# Designing a minibinder against an ACT domain-containing protein

How does a small protein grip a surface that mixes exposed backbone, oily side chains and charges? Strand edges need hydrogen-bond partners, nonpolar patches need close cover, and charged groups need either water or a complementary neighbour. An ACT domain-containing protein from Oscillospiraceae poses all of these problems at one site. Every structure and binding outcome here is predicted by computation, not measured in a laboratory.

Target sequence: MEKHNCFIKQLSVIIENKKGAFADWALLLSENQIDLIAAAIAETGERGTLRAIVSEPQRAYELLSEKKYAVSLTDVLAVPLLDRPGALAELLDLLRDHNISVEYLYSFLRKLEGDGVVVLRVNLPGEAVKVLTTHGLTLLREEQLKKQ

Starting binder, 71 residues: QEVLTIFLRLNPGDSSERAARFAHSNIRVFIRQYFGEDISDYDVDVEDVSLPTGGKPVPFLRQRFRRRSAS

Modelled complex:
Amino acid sequence: MEKHNCFIKQLSVIIENKKGAFADWALLLSENQIDLIAAAIAETGERGTLRAIVSEPQRAYELLSEKKYAVSLTDVLAVPLLDRPGALAELLDLLRDHNISVEYLYSFLRKLEGDGVVVLRVNLPGEAVKVLTTHGLTLLREEQLKKQ
Amino acid sequence: QEVLTIFLRLNPGDSSERAARFAHSNIRVFIRQYFGEDISDYDVDVEDVSLPTGGKPVPFLRQRFRRRSAS
């Protein structure tokens, strides 16, 4: 590996909690040839935090900033997991045993490999990479998230 | 209070039922292990939606998780 950390850049965007807000946001990216790979929205009251994995995170960040969105880039981990009942529970127990907490998670499916991927935000990203890789788990890099 | 909505892209050949089970299971495990909560205390809505990406409409699975406030 060229680096000893394996982070994916996630967009973190504040959006209004109203009908059409996410669709408008997605259309903006599509019109600029940026693919949406995965998204999760955590909503409380009038606003939500949109978390998204996209094909070109730096370019998306710049575009969204120009359009006056409250946007940032966040380091997250992308872990391919077998679709079996214990896989995620074991991963979460491993992290907890090493005093690493998971703030949130969401999921997507890979087209070519056909497997599921869990996206994790953790409080200690560098420690998480070490723990997960020494226990035989694979972490995806951004180039591996390209689809077509 | 908090509503969590997950959007999973459905690639050609993907089963929406399989995608829903995967995402649902991951959230179920997370809320149990981190919050000590049971997914049966949540309203879960599942819908196939079409979102623009790559200049064309693409199918996604949308799942919404809302904790029921009455108890």

The binder's first strand pairs with the target's strand from A39 to E43. Its first helix lies across target L88 to R96 and V102 to L109, while its second strand and the following loop meet target F22 to L36. Each trial edits the binder and is compared with the working design, the best so far.

## Trial 1. Positions 2, 14 and 60

The edits are E to M at position 2, D to T at 14 and F to L at 60. Loop residue E2 grazes target E43 and T44, loop residue D14 rests on target L109, and strand residue F60 covers target L36.

The variant underperforms badly in silico and is dropped. It has no reliably modelled binding arrangement, so contacts cannot explain the loss.

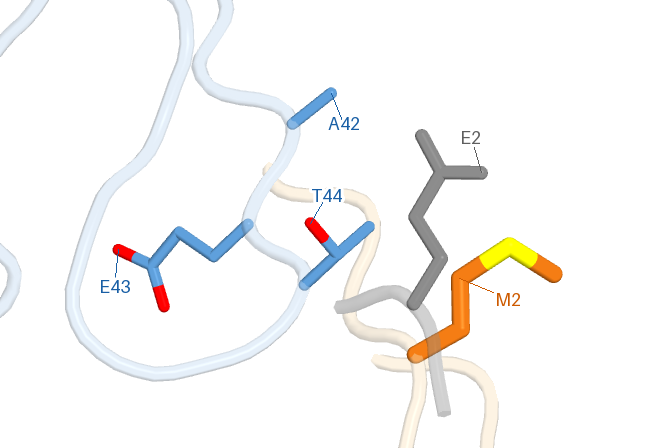
E to M at position 2 near target A42, E43 and T44, with the old side chain gray, the new one orange and target residues blue. Throughout, dashed lines are the polar contacts of just the one model drawn; the description keeps to bonds found in a majority of the models.

## Trial 2. Positions 7, 29 and 60

Here we have F to M at position 7, V to Y at 29 and F to Y at 60. On the first strand, F7 touches target F22, A39 and I41. Helix residue V29 meets target L88 and A89, and F60 meets target L36.

This is a much poorer predicted binder. M7 keeps its backbone pairing but loses target I41, suggesting that a flexible chain fills this nonpolar patch less well than a ring. Y29 keeps the old partners, and Y60 adds a hydrogen bond to target L36's backbone.

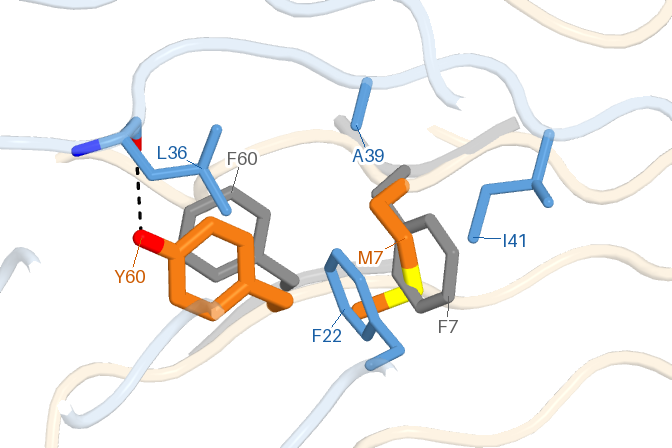
F to M at position 7 and F to Y at 60, with target F22, L36, A39 and I41.

## Trial 3. Positions 3, 26 and 34

Next come V to K at position 3, N to V at 26 and Y to L at 34. V3 pairs with target E43's backbone. In the helix, N26 touches target L88 and hydrogen-bonds to target S107, while Y34 lies against target L92, S101 and V102, bonding to the last one's backbone.

The design underperforms in silico. K3 gains a salt bridge to target E43, but V26 and L34 have no side-chain groups for hydrogen bonding, and L34 reaches only target V102. These losses may outweigh the new charge pair.

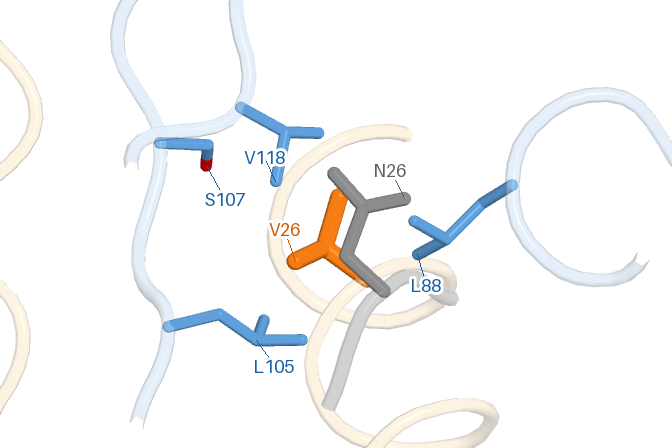
N to V at position 26, with target L88, L105, S107 and V118.

## Trial 4. Positions 22, 29 and 30

The helix receives F to W at position 22, V to Y at 29 and F to L at 30. Binder F22 sits against target S107, L109, G116 and V117, V29 against target L88 and A89, and F30 against target V102, Y104 and L105.

A far poorer predicted binder results. W22 spreads to target L81, D83 and V118, and Y29 reaches target L92, but L30 gives up target V102 and Y104. Binder Q33 also loses its bond to target D93, so the altered bulk may reseat the helix unfavourably.

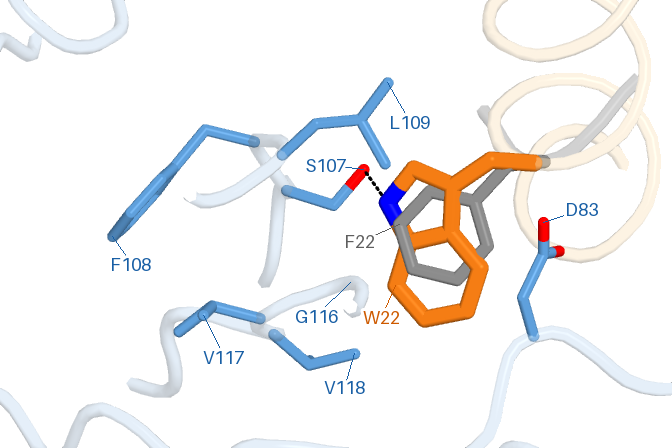
F to W at position 22, with target D83, S107 to L109 and G116 to V118.

## Trial 5. Positions 22, 34 and 51

Consider F to N at position 22, Y to K at 34 and L to P at 51. Binder F22 covers the patch around target L109, Y34 lies by target L92 and V102, and strand residue L51 touches target F22.

In silico, the variant underperforms by a wide margin. N22 only skims its patch, K34 retains just the bond to target V102's backbone, and P51 shifts to target A23. Lost nonpolar cover is a plausible cause.

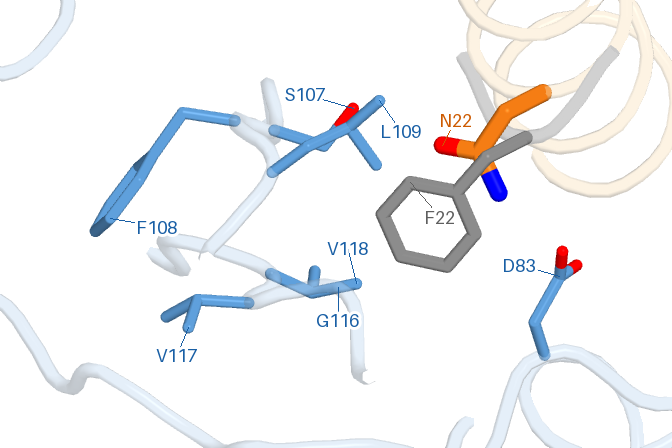
F to N at position 22, with target D83, S107 to L109 and G116 to V118.

## Trial 6. Positions 18, 33 and 55

The edits are R to L at position 18, Q to N at 33 and G to N at 55. In the helix, R18 forms a salt bridge with target D83, and binder Q33 touches target A89 and bonds to target D93 and R96. Loop residue G55 bonds through its backbone to target S30.

The result is a much poorer predicted binder. L18 cannot pair charges, N33 merely rests on target L92, and N55 makes no lasting contact. The shorter amide at 33 probably cannot reach its former partners.

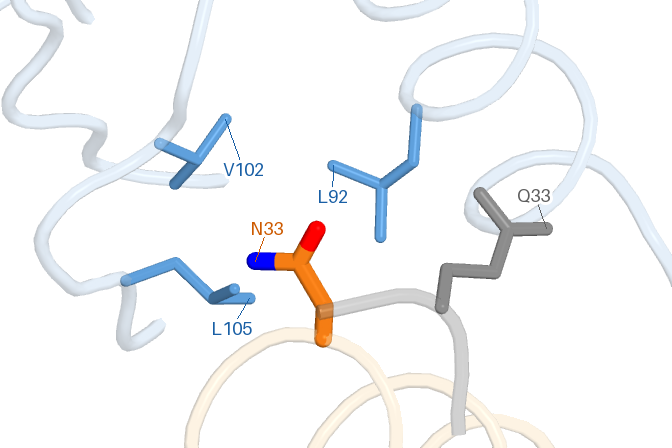
Q to N at position 33, with the old binder laid onto the new pose beside target L92, V102 and L105.

## Trial 7. Positions 2, 30 and 54

This trial combines E to P at position 2, F to L at 30 and G to A at 54. E2 brushes target E43 and T44, F30 spans target V102, Y104 and L105, and loop residue G54 bonds through its backbone to target D35.

It underperforms heavily in silico. P2 remains peripheral and A54 gains a backbone bond with target I34, but L30 holds only target L105. As in trial 4, leucine seems too small to replace the ring, though it is never tested alone.

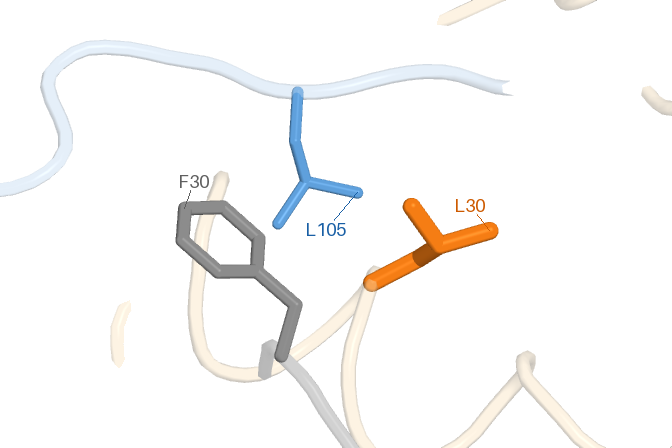
F to L at position 30, with the old binder laid onto the new pose beside target L105.

## Trial 8. Positions 33, 34 and 53

Now take Q to R at position 33, Y to E at 34 and T to V at 53. Binder Q33 bonds to target D93 and R96, Y34 to target V102's backbone, and strand residue T53 to target L36's backbone.

The variant is a poorer predicted binder. R33 forms a salt bridge with target D93, but E34 hardly meets target V102. V53 trades its hydrogen bond for packing on target D35, whose bond to binder G54 disappears. Disturbing this loop may contribute.

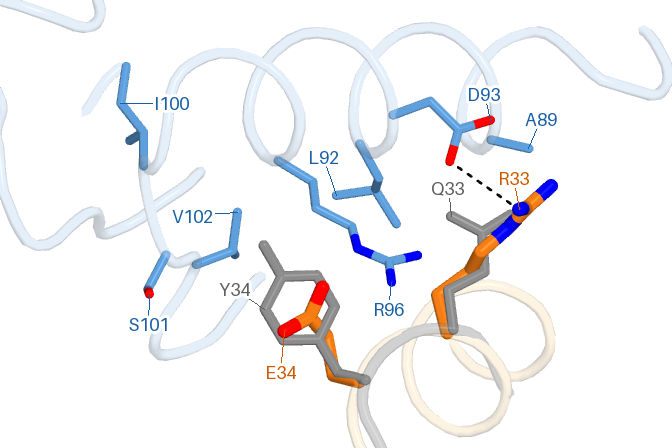
Q to R at position 33 and Y to E at 34, with target A89, L92, D93, R96 and V102.

## Trial 9. Positions 11, 12 and 54

The loops receive N to Q at position 11, P to E at 12 and G to Q at 54. N11 bonds to target L109's backbone and touches target K111, P12 has no regular partner, and G54 bonds to target D35.

The design underperforms severely in silico. Q11 moves to target R110 and Q148, E12 stays free, and Q54 bonds to target S30 and D35. Binder I6 and F7 lose packing on target A40 and A39, hinting that the new bonds come at the first strand's expense.

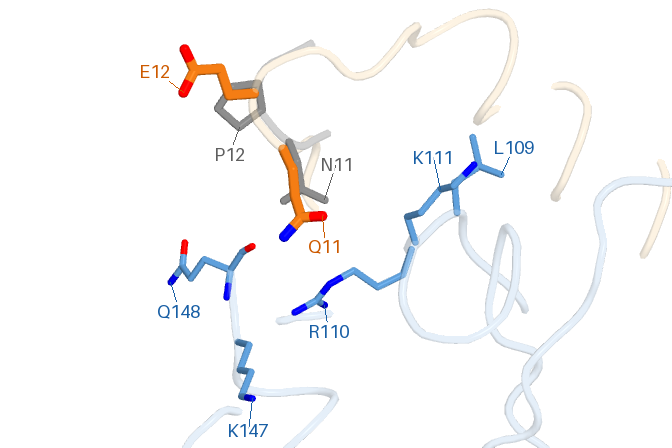
N to Q at position 11 and P to E at 12, with target L109 to K111, K147 and Q148.

## Trial 10. Positions 1, 34 and 60

Here the edits are Q to F at position 1, Y to F at 34 and F to W at 60. Terminal Q1 grazes target E43 and T44, Y34 packs on and bonds to target V102, and F60 covers target L36.

This is a poorer predicted binder. F1 stays marginal, F34 keeps its packing without the hydroxyl's bond, and W60 extends to target I37 and A38. Binder I6, L8 and F22 each lose some packing, but the contacts single out no cause.

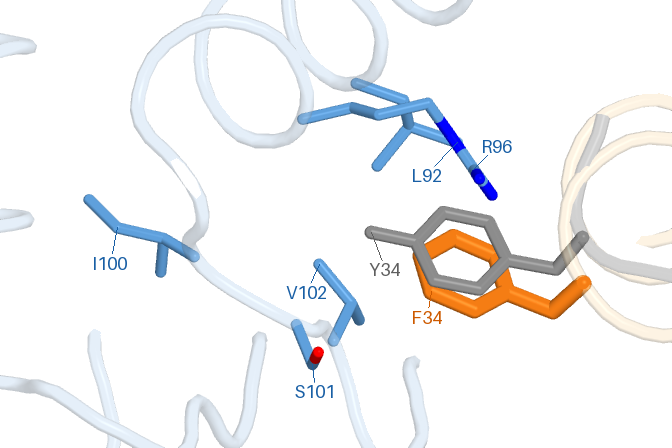
Y to F at position 34, with target L92, R96 and I100 to V102.

## Trial 11. Positions 2, 8 and 11

Next are E to D at position 2, L to F at 8 and N to D at 11. E2 skims target E43 and T44, strand residue L8 lies along target S107 to L109, and N11 meets target L109 and K111.

The variant underperforms greatly in silico. D2 bonds to target T44 and D11 pairs with target R110, but F8 touches only target F108. Binder I6 and F7 also lose packing, so the rigid ring may crowd the strand.

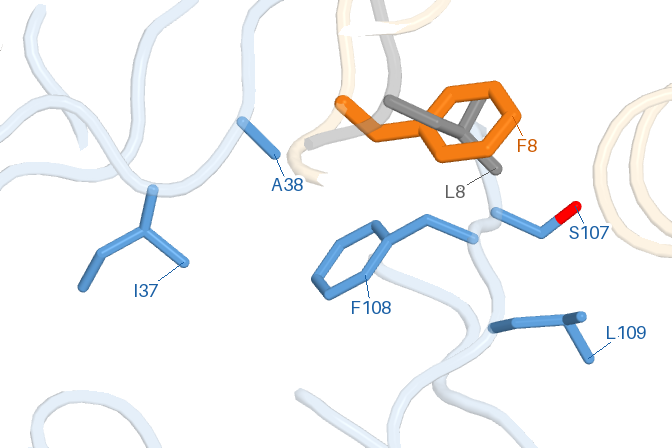
L to F at position 8, with target I37, A38 and S107 to L109.

## Trial 12. Positions 29, 34 and 53

The edits are V to A at position 29, Y to E at 34 and T to V at 53. V29 touches target L88 and A89, Y34 lies by target L92 and V102, and T53 bonds to target L36's backbone.

A poorer predicted binder emerges. The smaller A29 loses target A89, E34 has little contact, and V53 rests on target D35. As in trial 8, the hydrogen bonds from binder positions 53 and 54 are lost, a possible shared cost.

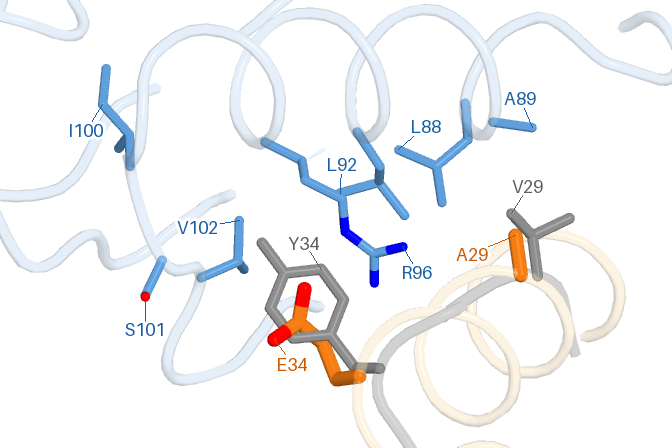
Y to E at position 34 and V to A at 29, with target L88, A89, L92, R96 and V102.

## Trial 13. Positions 11, 33 and 54

Consider N to Y at position 11, Q to H at 33 and G to L at 54. N11 meets target L109 and K111, binder Q33 meets target A89, D93 and R96, and G54 bonds to target D35.

The variant outperforms in silico and becomes the working design. Y11 lies against target R110 and K111 and bonds to target Q148. H33 packs on target L92, D93 and R96, bonding to both charged residues, which suits a ring able to donate and accept hydrogen bonds. L54 covers target Q33 to D35, with its backbone bonded to target S30. Each edit may help by adding packing while retaining a polar link.

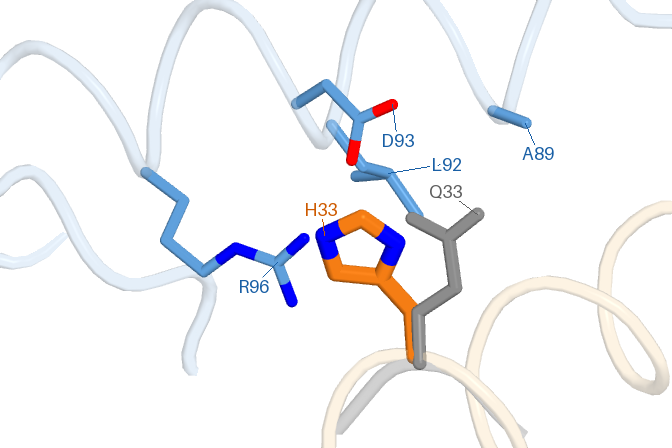
Q to H at position 33, with target A89, L92, D93 and R96.

## Trial 14. Positions 34, 53 and 63

This trial makes Y to E at position 34, T to V at 53 and Q to V at 63. Y34 still lies by target L92, S101 and V102, T53 now only brushes target S30, D35 and L36, and strand residue Q63 has no regular partner.

It is a better predicted binder, and all three edits are kept. E34 grazes target R96 and V102, V53 packs on target D35, V63 stays off the interface, and H33 adds a bond to target D93's backbone.

The same edits at 34 and 53 appear in trials 8 and 12, so context seems to matter. Here T53 has no hydrogen bond left to lose, and H33 covers target L92, perhaps making the tyrosine dispensable. V63 could also contribute.

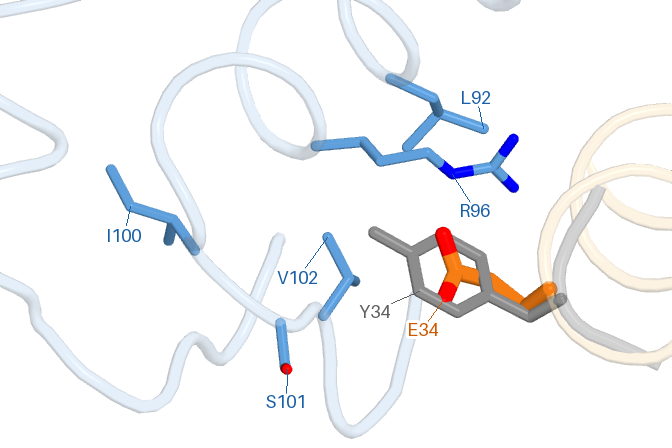
Y to E at position 34, with target L92, R96 and I100 to V102.

## Trial 15. Positions 19, 22 and 55

Now take A to N at position 19, F to L at 22 and G to A at 55. Helix residue A19 skims target L109, binder F22 fills the patch beside it, and G55 bonds to target S30.

The variant underperforms in silico and is dropped. N19 reaches target L109 and A55 keeps its backbone bond, but L22 only brushes target G116. Taken with the tryptophan and asparagine variants, this suggests a space that fits phenylalanine particularly well.

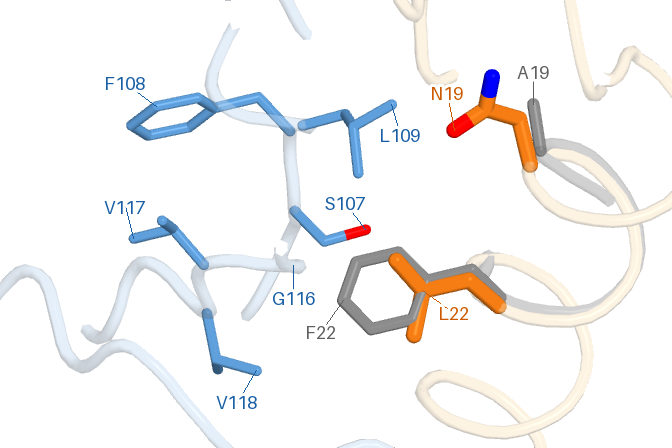
F to L at position 22 and A to N at 19, with target S107 to L109 and G116 to V118.

## Trial 16. Positions 5, 14 and 30

The edits are T to M at position 5, D to L at 14 and F to W at 30. T5 pairs with target I41's backbone, D14 now just grazes target L109, and F30 spans target V102, Y104 and L105.

The variant is a comparable predicted binder, so the working design stands. M5 adds packing on target I41 and E43, and L14 on target L109 and G114. W30 keeps the ring's partners and bonds to target V102's backbone. Packing lost by binder V3 and L8 may offset these gains.

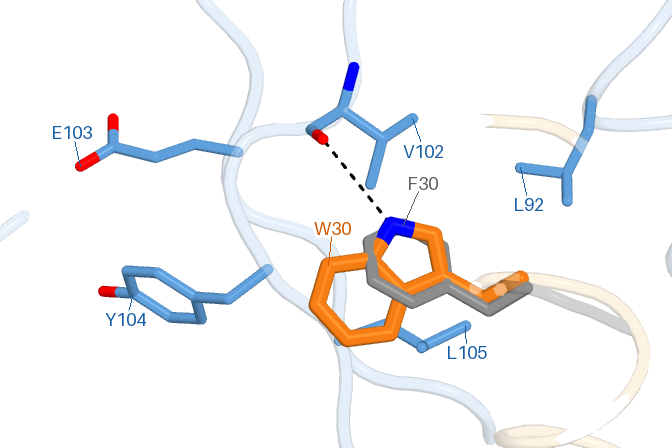
F to W at position 30, with target L92 and V102 to L105.

## Trial 17. Positions 14, 26 and 33

Next come D to Q at position 14, N to T at 26 and H to R at 33. D14 skims target L109, N26 meets target L88 and S107, and H33 bonds to target D93 and R96.

The design performs about equally in silico and is not adopted. Q14 bonds to target R110's backbone, and T26 exchanges target S107 for L105. R33 pairs with target D93 but sits near the positive target R96, so attraction and repulsion may partly cancel.

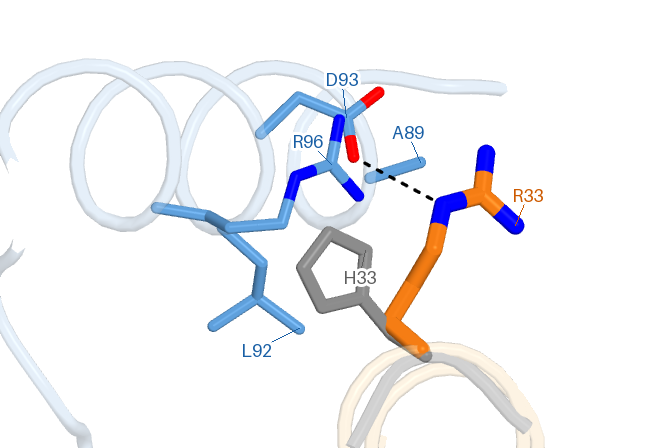
H to R at position 33, with target A89, L92, D93 and R96.

## Trial 18. Positions 8, 12 and 55

Here we have L to M at position 8, P to F at 12 and G to L at 55. L8 touches target S107 and L109, P12 has no regular partner, and G55 bonds to target S30.

This is about as good a predicted binder, and the working design stays. M8 follows target S107 to L109, apparently fitting where phenylalanine does not. F12 stays free, and L55 adds packing on target S30 and E31. In possible exchange, binder F22 loses target L109 and N26 its bond to target S107.

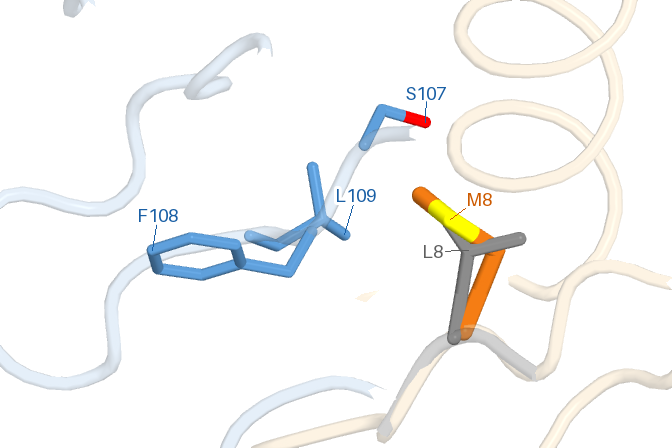
L to M at position 8, with target S107 to L109.

## The resulting design

The best design comes from trial 14 and carries Y11, H33, E34, V53, L54 and V63. It outperforms the start in silico, and its interface is predicted with confidence.

Final sequence: QEVLTIFLRLYPGDSSERAARFAHSNIRVFIRHEFGEDISDYDVDVEDVSLPVLGKPVPFLRVRFRRRSAS

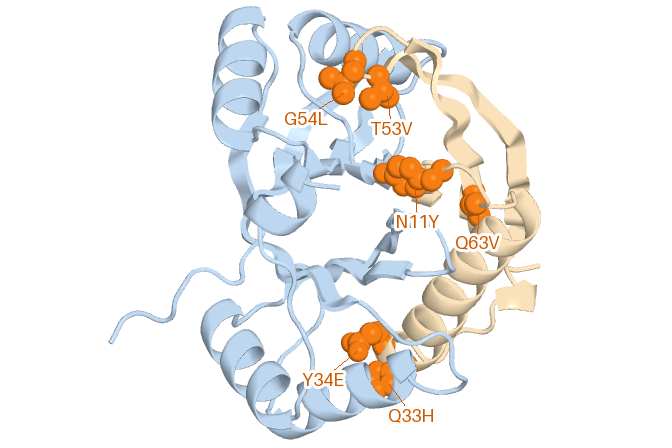
The whole final complex, with the target pale blue, the binder pale orange and side chains that differ from the start as orange spheres.

## What this target wants

Since edits always come in groups, preferences at single positions are inferences. The predictions favor a binder strand whose positions 3, 5 and 7 pair with target E43, I41 and A39, with phenylalanine at 7 and leucine or methionine at 8. In the binder's helix, they favor phenylalanine at 22 against target L109 and V117, valine at 29, and phenylalanine or tryptophan at 30 over target V102 to L105.

Around this nonpolar centre, they favor residues that pack while keeping polar links: tyrosine at binder position 11 by target R110 and K111, histidine at 33 by target D93 and R96, and leucine at 54 with its backbone bonded to target S30. Glutamate at 34 with valine at 53 is favored only in that setting, together with valine at 63.

The predictions argue against shrinking the binder's rings at 7, 22 and 30, enlarging 8 or 22 to a bulkier aromatic, shortening 33 to asparagine, or replacing the phenylalanine at 60. They also discourage adding a hydrogen bond or salt bridge at the cost of central packing.